Designing an antibody against a Rap1a/Tai family immunity protein

The target is a Rap1a/Tai family immunity protein from Alphaproteobacteria: MKKLALMLALAGGPAAAQMITANELYDICAQTTDVEVAECYAYATGAHEAFSDAGRLGGLDKYCPPREASNAEIPRLFGQYLRQNQNTADWGASTVIYLALLDAYPCQ

The site is largely helical, spanning parts of Asn23–Tyr41 and Pro75–Arg83, with a loop at Thr32 and Thr33.

The starting binder is an antibody Fv, numbered sequentially along each chain: VH: QVQLVQSGAEVKKPGSSVKVSCKASGGSLLDRAVSWVRQAPGQGLEWMGGINHIIGDINYAQKFQGRVTITADESTSTAYMELSSLRSEDTAVYYCARSGKDTSNAFAIWGQGTMVTVSS VL: DIQMTQSPSTLSASVGDRVTITCRASRDIDKYLAWYQQKPGKAPKLLIYLASTLQSGVPSRFSGSGSGTEFTLTISSLQPDDFATYYCQQYVDRTRLTFGGGTKVEIK

Structure prediction before any mutation:
């Protein structure tokens, strides 16, 4: 919140449309205001849907969520991955979500 | 209106452990951060730790590091705090507390408290 | 850990008095300060968050001010329901929350 809000306020313009970093998304997801919770789930679900479509179309390596998997798990898988792979903290948040999903949901 | 309901009072011997539960009535508990705060008789409030289940983030106050374990069970929408190696100084009321919609780690909703008495 | 020092520890006042309680942080916590009221045998009740934002349902005689390291809680006209213990709490860092020692407001 504090760091992200400051960065958004300072960036401005087209540069502010850059993908947020994994650390920035982590901070959003770690807050529990209604706005941040909604942002967290929307970002994670949107990234998952885009990567799932890209995998189906042959553009990326696939991951295979089990039938009972919930999109509500995606932020938790992302957080777990980032904590275990802190070298990815400054990478794009969507990239780290993708890597988290590959790690958590391998295909057979 | 969401209410937090905690498990009942406990009397424990020194050296044992206690596990206190916290469950929301009328809503989900784990879609917000949940913290544990204790208060010894006649004393102030003391933050023990908290869990954000959304991101899986768990933090403990330094004083309790190594003795406290905070967990959550999504299937039952229940948070737990376990304190081990109990001493008489751990006699206190233990509260769970949750953020409100705009309050982050300022706690808008509190459980009723669980009295834990540690005596020989 | 950030130390939160409240003063006074005990305050005697009469109904109708203006009451001011102070809270000092050992380092800059911006505006991330909450105030709680607690009556004997009951859980704390959130009064104010973000230093000055009144929680829903809290009477307007309560107000908060300050930022950085110095904060105050003011009750403009003390009522019988306001005899209680008051706590400040910092939440600038979600990993290390701390409370002040409390201020007991007693009837004079």
């Amino acid at each position: 919140m504090k760091k992200l809000a400051l960065m958004l306020a300072l960036a401005g313009g087209p540069a502010a449309a850059q993908m947020i970093t994994a650390n920035e998304l982590y901070d959003i997801c770690a807050q529990t205001t209604d706005v941040e919770v909604a942002e967290c789930y929307a970002y994670a679900t949107g990234a998952h849907e885009a990567f799932s479509d890209a995998g189906r179309l042959g553009g990326l390596d696939k991951y295979c969520p089990p039938r009972e998997a919930s999109n509500a798990e995606i932020p938790r898988l992302f957080g777990q991955y980032l904590r275990q792979n802190q070298n990815t903290a400054d990478w794009g948040a969507s990239t780290v979500i993708y890597l988290a999903l590959l790690d958590a949901y391998p295909c057979q | 209106q969401v209410q937090l309901v905690q498990s009942g009072a406990e009397v424990k011997k020194p050296g044992s452990s206690v596990k206190v539960s916290c469950k929301a009535s009328g809503g989900s508990l784990l879609d917000r951060a949940v913290s544990w705060v204790r208060q010894a008789p006649g004393q102030g409030l003391e933050w023990m730790g908290g869990i954000n289940h959304i991101i899986g983030d768990i933090n403990y106050a330094q004083k309790f590091q190594g003795r406290v374990t905070i967990t959550a069970d999504e299937s039952t929408s229940t948070a737990y705090m376990e304190l081990s190696s109990l001493r008489s100084e751990d006699t206190a009321v233990y509260y769970c507390a949750r953020s409100g919609k705009d309050t982050s780690n300022a706690f808008a909703i509190w459980g009723q408290g669980t009295m834990v008495t540690v005596s020989s | 850990d950030i130390q939160m020092t409240q003063s006074p520890s005990t305050l005697s006042a009469s109904v109708g008095d203006r009451v001011t309680i102070t809270c000092r942080a050992s380092r800059d916590i911006d505006k991330y300060l909450a105030w709680y009221q607690q009556k004997p045998g009951k859980a704390p009740k959130l009064l104010i968050y973000l230093a000055s934002t009144l929680q829903s349902g809290v009477p307007s005689r309560f107000s908060g001010s300050g930022s950085g390291t110095e904060f105050t809680l003011t009750i403009s006209s003390l009522q019988p329901d306001d005899f209680a213990t008051y706590y400040c709490q910092q939440y600038v860092d979600r990993t290390r929350l701390t409370f002040g020692g409390g201020t007991k407001v007693e009837i004079k």

All structures and outcomes here are computed, not measured. Each variant is built from and compared with the parent, the best design so far, which stays in place unless a successor is named. Residues the binder contacts are the target's.

1. Problem: Heavy-chain Ser104, in CDR-H3, grazes Gln31, Thr32 and Thr33. Does S104G leave predicted binding unchanged? Solution: No, it goes up, making this the new parent. The Gly104 backbone hydrogen-bonds to Thr32, perhaps because losing the side chain lets the loop settle closer.

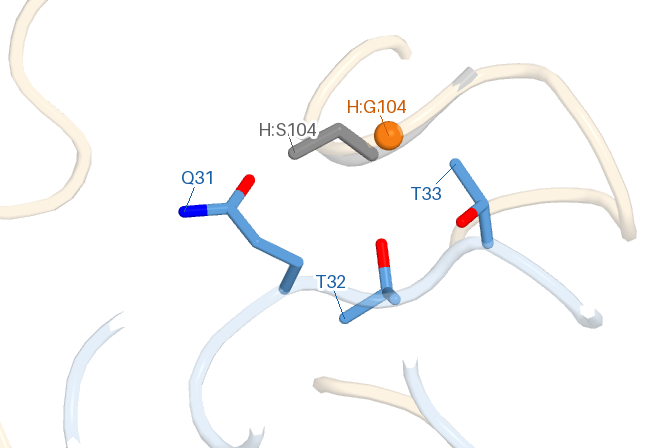
Heavy-chain S104G beside Gln31, Thr32 and Thr33, with the old side chain gray, the new orange and target residues blue. Each close-up shows one of several predicted models, with close polar atoms joined by dashes; the description keeps to bonds found in a majority of the models.

2. Problem: Heavy-chain Gly100, in CDR-H3, brushes Thr32. Which direction does predicted binding move with G100R? Solution: Sharply downward. No reliable pose emerges; arginine may crowd the loop or restrict its shape.

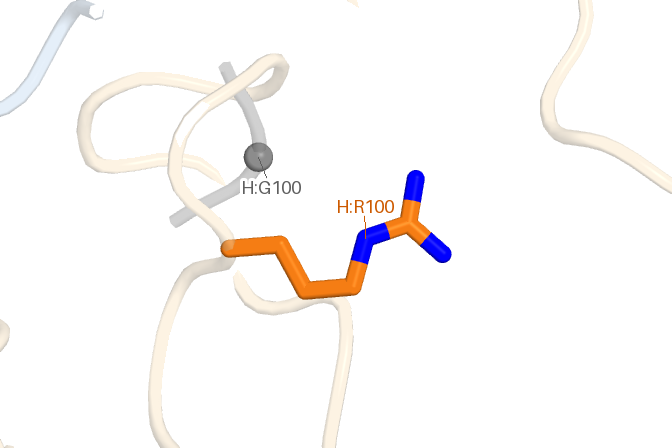
Heavy-chain G100R, with no target residue near enough to draw.

3. Problem: Heavy-chain Gly104 bonds to Thr32 through its backbone. What happens to predicted binding with G104I? Solution: It gets much weaker, and the binder's placement becomes uncertain. Branched isoleucine probably fits poorly against this polar loop.

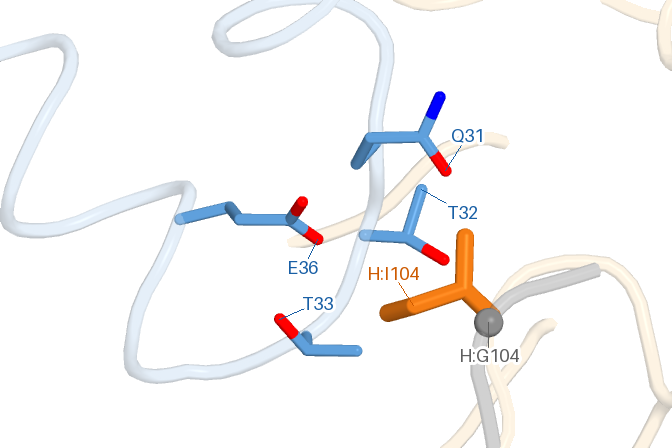
Heavy-chain G104I, overlaid on the parent's pose, near Gln31, Thr32, Thr33 and Glu36.

4. Problem: Heavy-chain Asp31 grazes Val37, and Gly104 bonds to Thr32. Heavy-chain Ile55, in CDR-H2, lies against Tyr26, Cys29, Phe78 and Gly79, its backbone bonded to Arg83. Comment on whether D31S/I55F/G104Q favours or disfavours predicted binding. Solution: It strongly disfavours it, leaving no dependable pose. Added bulk at 55 or 104 is plausibly responsible, but neither is isolated.

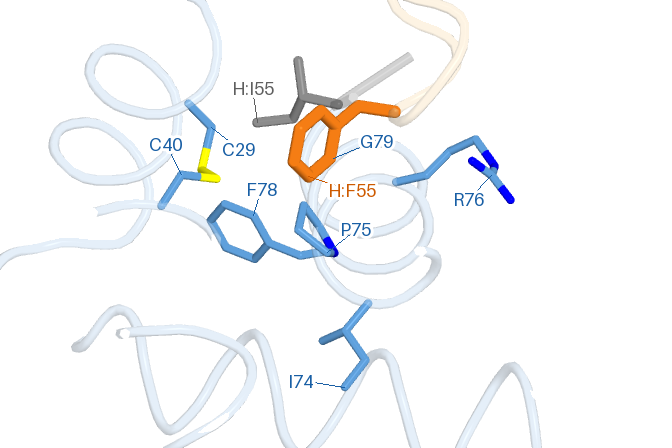
Heavy-chain I55F, overlaid on the parent's pose, near Cys29, Phe78 and Gly79.

5. Problem: Heavy-chain Lys101 rests on Asp34 and bonds to it backbone to backbone; light-chain Asp93 has no steady partner. Does heavy-chain K101S with light-chain D93N leave predicted binding unchanged? Solution: No, it goes up, and both replacements are kept. Ser101 preserves the Asp34 contacts, while Asn93 hydrogen-bonds to Gln31. Heavy-chain Asn105 gains bonds to Ala30 and Thr32, and light-chain Arg94 to Asn23. Removing a negative charge near the target's Asp27 may help, though the credit cannot be divided.

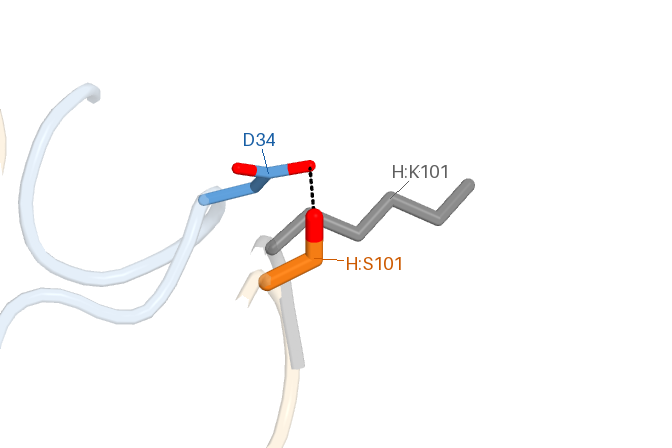
Heavy-chain K101S beside Asp34.

6. Problem: Heavy-chain Ile55 now sits against Tyr26, Cys29 and Ala30. Which direction does predicted binding move with I55N? Solution: Steeply downward. The backbone bond to Arg83 survives but the packing disappears, suggesting that this patch needs a nonpolar partner.

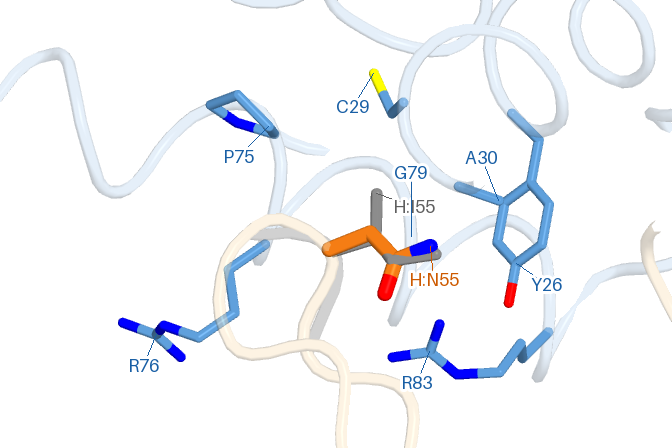
Heavy-chain I55N near Tyr26, Cys29, Ala30 and Arg83.

7. Problem: Heavy-chain Asn52 bonds to the Ala30 backbone, and Ser101 holds Asp34. What happens to predicted binding with N52P/S101A? Solution: It gets far weaker, with no trustworthy pose. Proline cannot donate asparagine's hydrogen bond and may distort CDR-H2; alanine could also contribute.

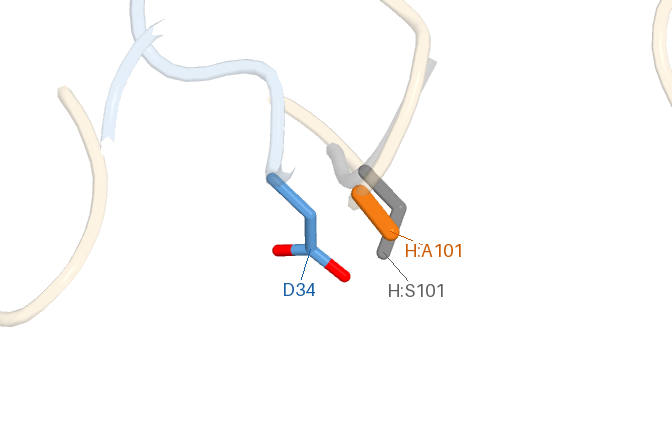
Heavy-chain S101A beside Asp34.

8. Problem: Heavy-chain His53 bonds to Arg76, Ser99 bonds to Thr32, and Gly104 now only skims residues 31–33 of the target. Comment on whether H53Q/S99E/G104S favours or disfavours predicted binding. Solution: It heavily disfavours it, and the pose is unresolved. The starting design accommodates Ser104, so the longer, charged Glu99 is one suspect, though unproven.

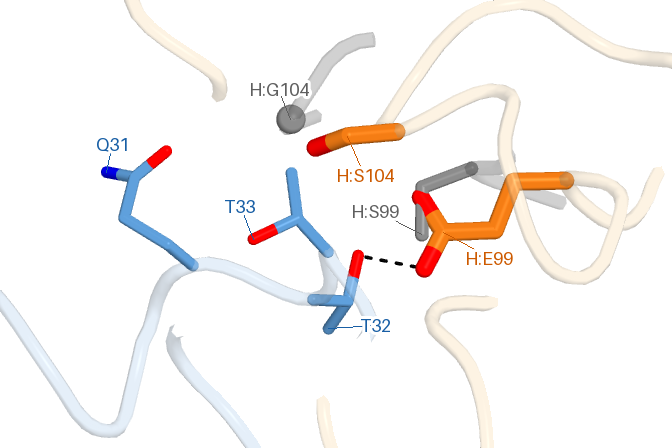
Heavy-chain S99E/G104S near Gln31, Thr32 and Thr33.

9. Problem: Heavy-chain Ile55 covers Tyr26, Cys29 and Ala30; Asp57 bonds to Tyr26 and leans on Arg83. Does I55V/D57L leave predicted binding unchanged? Solution: No, it goes down. Valine keeps isoleucine's partners, but leucine loses the Tyr26 bond, and heavy-chain Glu74 loses its salt bridge to Arg76. Leucine may suit this polar edge poorly.

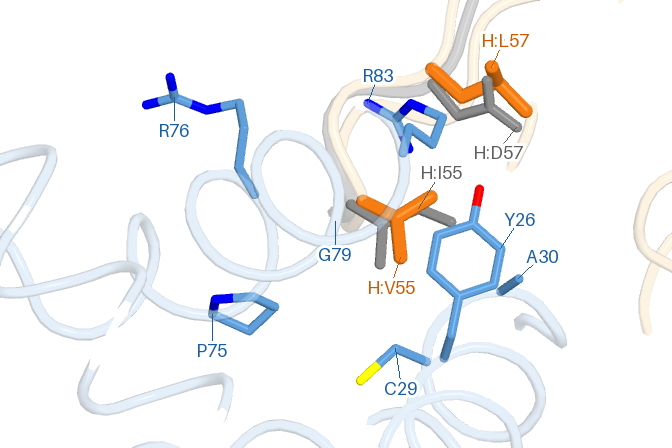
Heavy-chain I55V/D57L near Tyr26, Cys29, Ala30 and Arg83.

10. Problem: Heavy-chain Asp31 grazes Val37, Ser99 bonds to Thr32, and Thr103 brushes Thr33. Which direction does predicted binding move with D31Y/S99G/T103S? Solution: Upward, and this becomes the parent. Tyr31 and Gly99 make no steady contact, and Ser103 still brushes Thr33, so their own contacts do not explain the gain. Elsewhere, heavy-chain Ile54 reaches Cys29 and light-chain Asn93 bonds to the Asp27 backbone, hinting at a subtle repositioning.

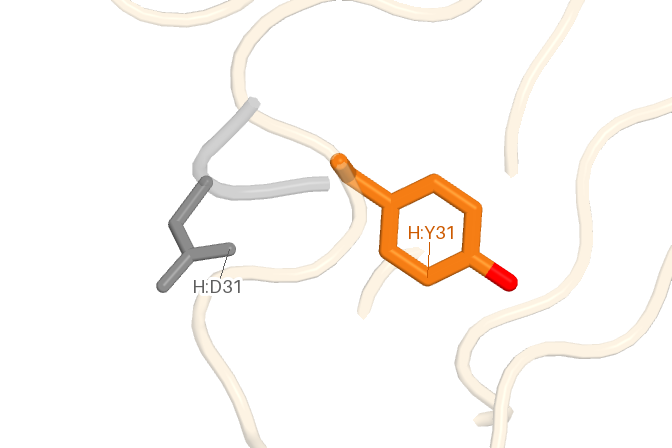
Heavy-chain D31Y, with the old binder overlaid on the new pose and no target residue close enough to show.

11. Problem: Heavy-chain Leu29 has no steady partner, Gly56 bonds through its backbone to Arg83, and Ser101 now also engages Asp34 with a side-chain hydrogen bond. What happens to predicted binding with L29P/G56T/S101I? Solution: It gets much weaker. Thr56 adds contact with Arg76, but Ile101 keeps only the backbone bond and packing at Asp34, and heavy-chain Asn105 releases Ala30 and Thr32. These polar losses may matter, as may proline's effect on CDR-H1.

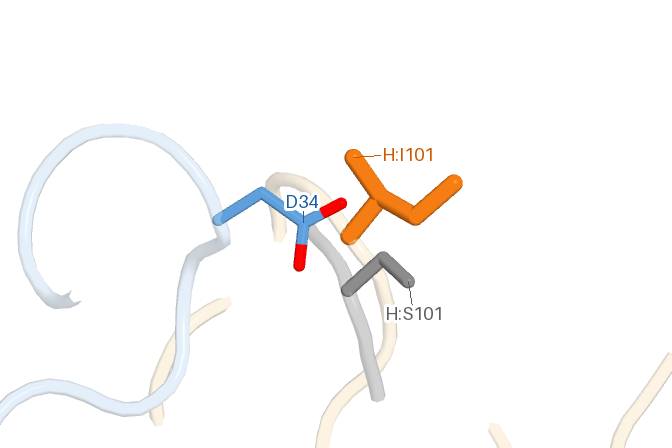
Heavy-chain S101I beside Asp34.

12. Problem: Heavy-chain Ile55 nestles against Tyr26, Cys29 and Ala30, its backbone bonded to Arg83. Comment on whether I55F alone favours or disfavours predicted binding. Solution: It strongly disfavours it. The ring reaches Pro75 and Gly79 too, but heavy-chain residues 55 and 56 lose their backbone bonds to Arg83. The extra bulk apparently displaces the loop.

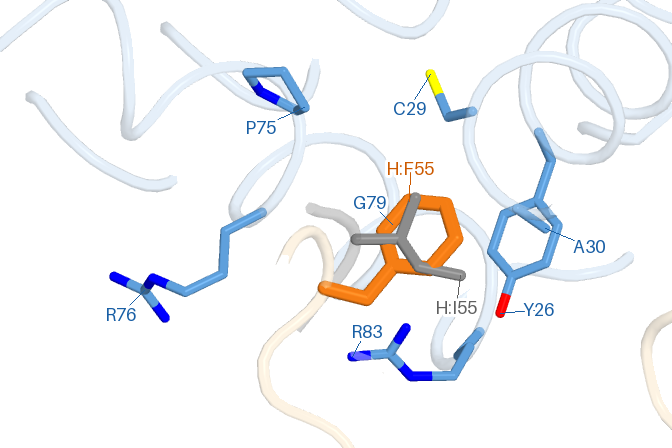
Heavy-chain I55F among Tyr26, Cys29, Ala30, Pro75, Gly79 and Arg83.

13. Problem: Heavy-chain Asp57 leans on Arg83, Ser101 grips Asp34, and Gly104 skims Gln31, Thr32 and Thr33. Does D57E/S101K/G104P leave predicted binding unchanged? Solution: No, it goes far down. Glu57 bonds to Tyr26 and Pro104 presses on Gln31 and Thr32, but Lys101 scarcely reaches Asp34 and heavy-chain Asn105 loses its bonds. Rigid proline may reshape CDR-H3.

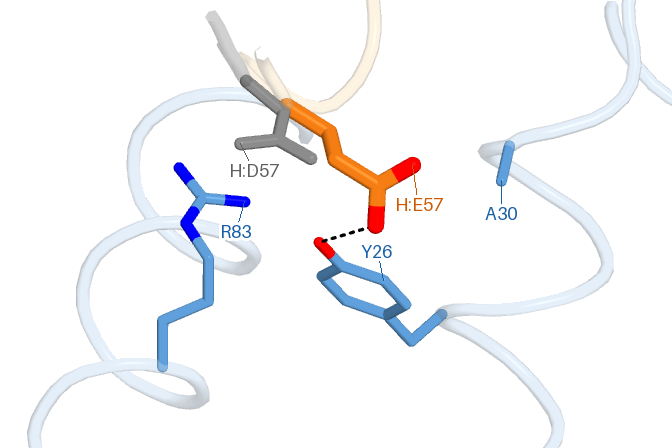
Heavy-chain D57E near Tyr26, Ala30 and Arg83.

14. Problem: From those same heavy-chain contacts, which direction does predicted binding move with D57E/S101K/G104S? Solution: Downward, though less than with proline. Ser104 bonds to Gln31 and Thr32, and Lys101 keeps the backbone bond to Asp34, but heavy-chain Asn105 again lets go. Only position 104 differs from the previous variant, suggesting that proline adds its own penalty.

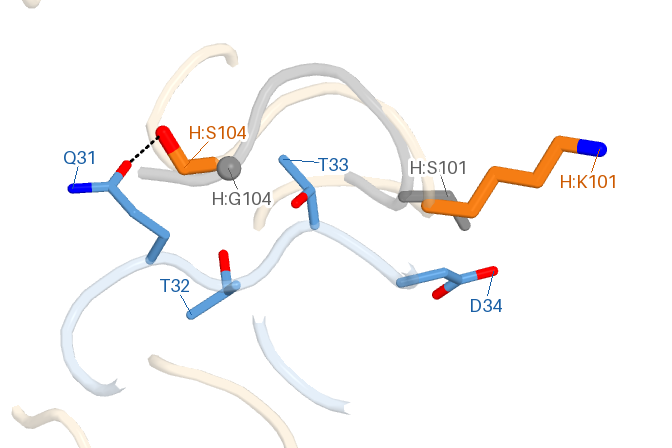
Heavy-chain S101K/G104S beside Gln31, Thr32, Thr33 and Asp34.

15. Problem: Heavy-chain Ala33 grazes Thr32, Ile55 covers Tyr26, Cys29 and Ala30, and light-chain Asn93 bonds to Asp27. What happens to predicted binding with heavy-chain A33L/I55D and light-chain N93K? Solution: It gets far weaker. Leu33 still only grazes Thr32, and Lys93 touches Asp27 without hydrogen bonding. Asp55 bonds to Tyr26 and forms a salt bridge with Arg83, while heavy-chain Ile54 leaves Val37 and Tyr41. The new polar contacts seemingly cannot repay these losses.

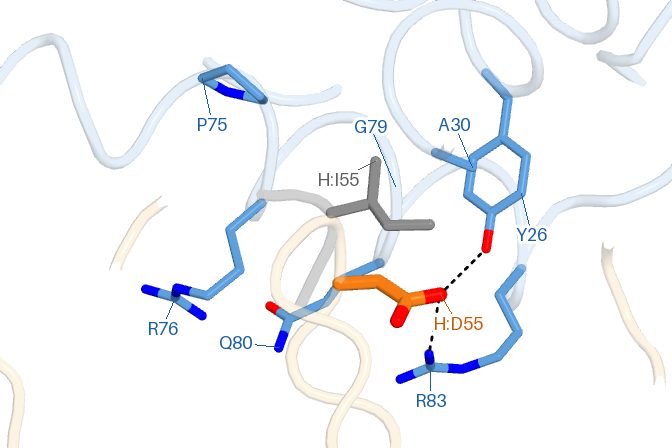
Heavy-chain I55D near Tyr26, Gly79, Gln80 and Arg83.

16. Problem: Heavy-chain Ile54 lies against Cys29, Val37 and Tyr41, its backbone bonded to Arg76; Gly104 skims Gln31, Thr32 and Thr33. Comment on whether I54Y/G104Q favours or disfavours predicted binding. Solution: It greatly disfavours it. Tyr54 bonds to the Val37 and Tyr41 backbones, and Gln104 to Gln31 and Thr32. However, heavy-chain Asn105 loses its bonds and light-chain Asn93 leaves the Asp27 backbone, so either larger residue may shift the binder.

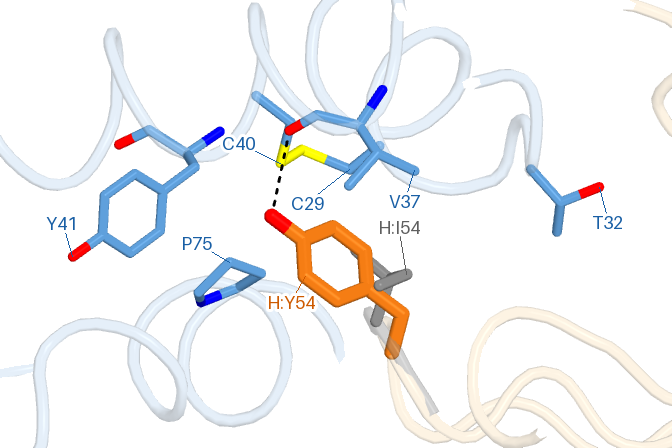
Heavy-chain I54Y among Cys29, Val37, Cys40, Tyr41 and Pro75.

17. Problem: Heavy-chain Ile55 covers Tyr26, Cys29 and Ala30, Gly56 bonds to Arg83, and Gly100 brushes Thr32 and Thr33. Does I55V/G56S/G100L leave predicted binding unchanged? Solution: No, it goes down. Ser56 gains contact with Arg76 and Gln80, but Val55 misses Ala30 and Leu100 finds no steady partner. Reduced packing or a less flexible CDR-H3 could be responsible.

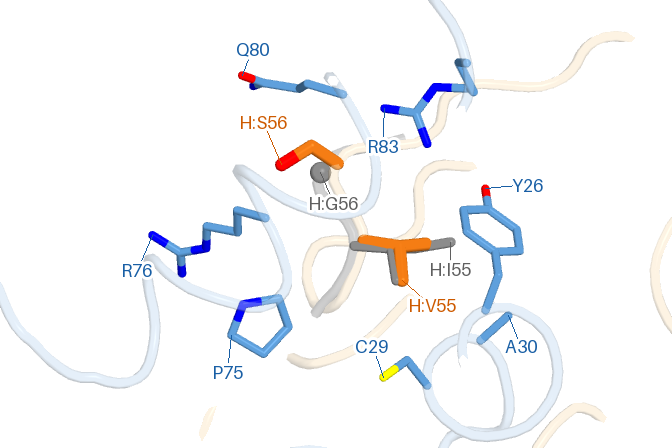
Heavy-chain I55V/G56S near Tyr26, Cys29, Ala30, Arg76, Gln80 and Arg83.

18. Problem: Heavy-chain His53 now has no steady partner, and the Gly56 backbone bonds to Arg83. Which direction does predicted binding move with H53E/G56Q? Solution: Nowhere; it stays about flat, and the parent remains. The Glu53 backbone bonds to Arg76, while Gln56 rests on Arg76 and retains the Arg83 bond. These positions probably have room to spare.

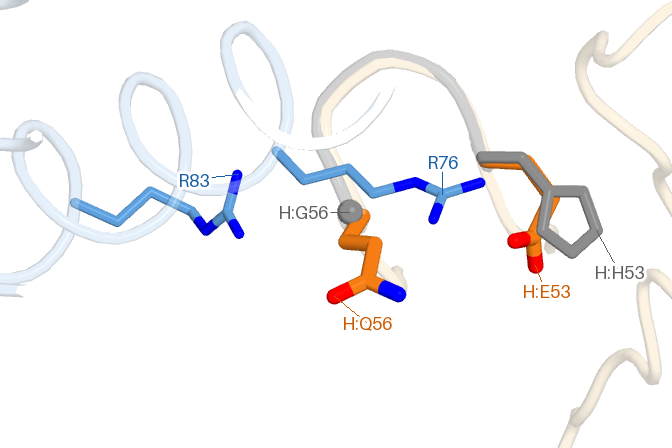
Heavy-chain H53E/G56Q beside Arg76 and Arg83.

The best design is variant 10, carrying heavy-chain D31Y/S99G/K101S/T103S/S104G and light-chain D93N. It is predicted to bind far better than the starting design, with a confidently modelled interface.

Final sequence: VH: QVQLVQSGAEVKKPGSSVKVSCKASGGSLLYRAVSWVRQAPGQGLEWMGGINHIIGDINYAQKFQGRVTITADESTSTAYMELSSLRSEDTAVYYCARGGSDSGNAFAIWGQGTMVTVSS VL: DIQMTQSPSTLSASVGDRVTITCRASRDIDKYLAWYQQKPGKAPKLLIYLASTLQSGVPSRFSGSGSGTEFTLTISSLQPDDFATYYCQQYVNRTRLTFGGGTKVEIK

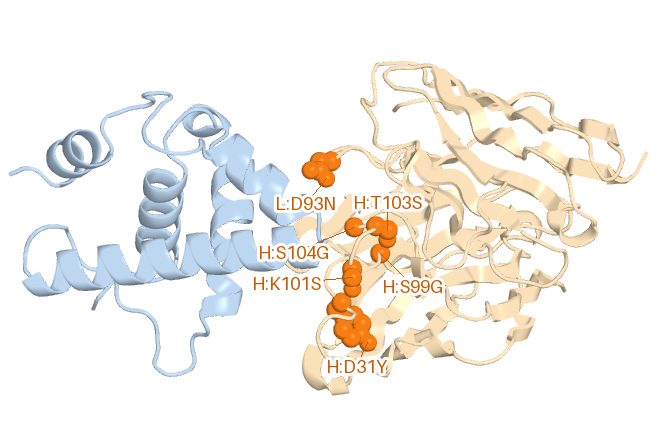
The final complex, with the target pale blue, the binder pale orange and side chains that differ from the start as orange spheres.

The predictions favour a nonpolar core with a polar rim. Heavy-chain Ile54 covers Cys29, Val37 and Tyr41, and Ile55 covers Tyr26, Cys29 and Ala30, while the backbone at 54–56 bonds to Arg76 and Arg83. Position 55 prefers a medium-sized aliphatic side chain to a polar or aromatic one.

Around this core, the modelled interface relies on hydrogen-bonding and charged groups. Heavy-chain Arg32 and Ser101 hold Asp34, Asn52 and Asn105 bond to Ala30, and Asn105 also reaches Thr32. Light-chain Asn93 and Arg94 engage Asp27, with Arg94 also meeting Asn23 and Tyr26.

The predictions favour keeping heavy-chain CDR-H3 compact, with glycine at 100 and 104, and avoiding bulk or proline at the latter. Heavy-chain 53 and 56 appear more permissive. Extra contacts are generally not worth pursuing when they cost the existing packing or hydrogen bonds.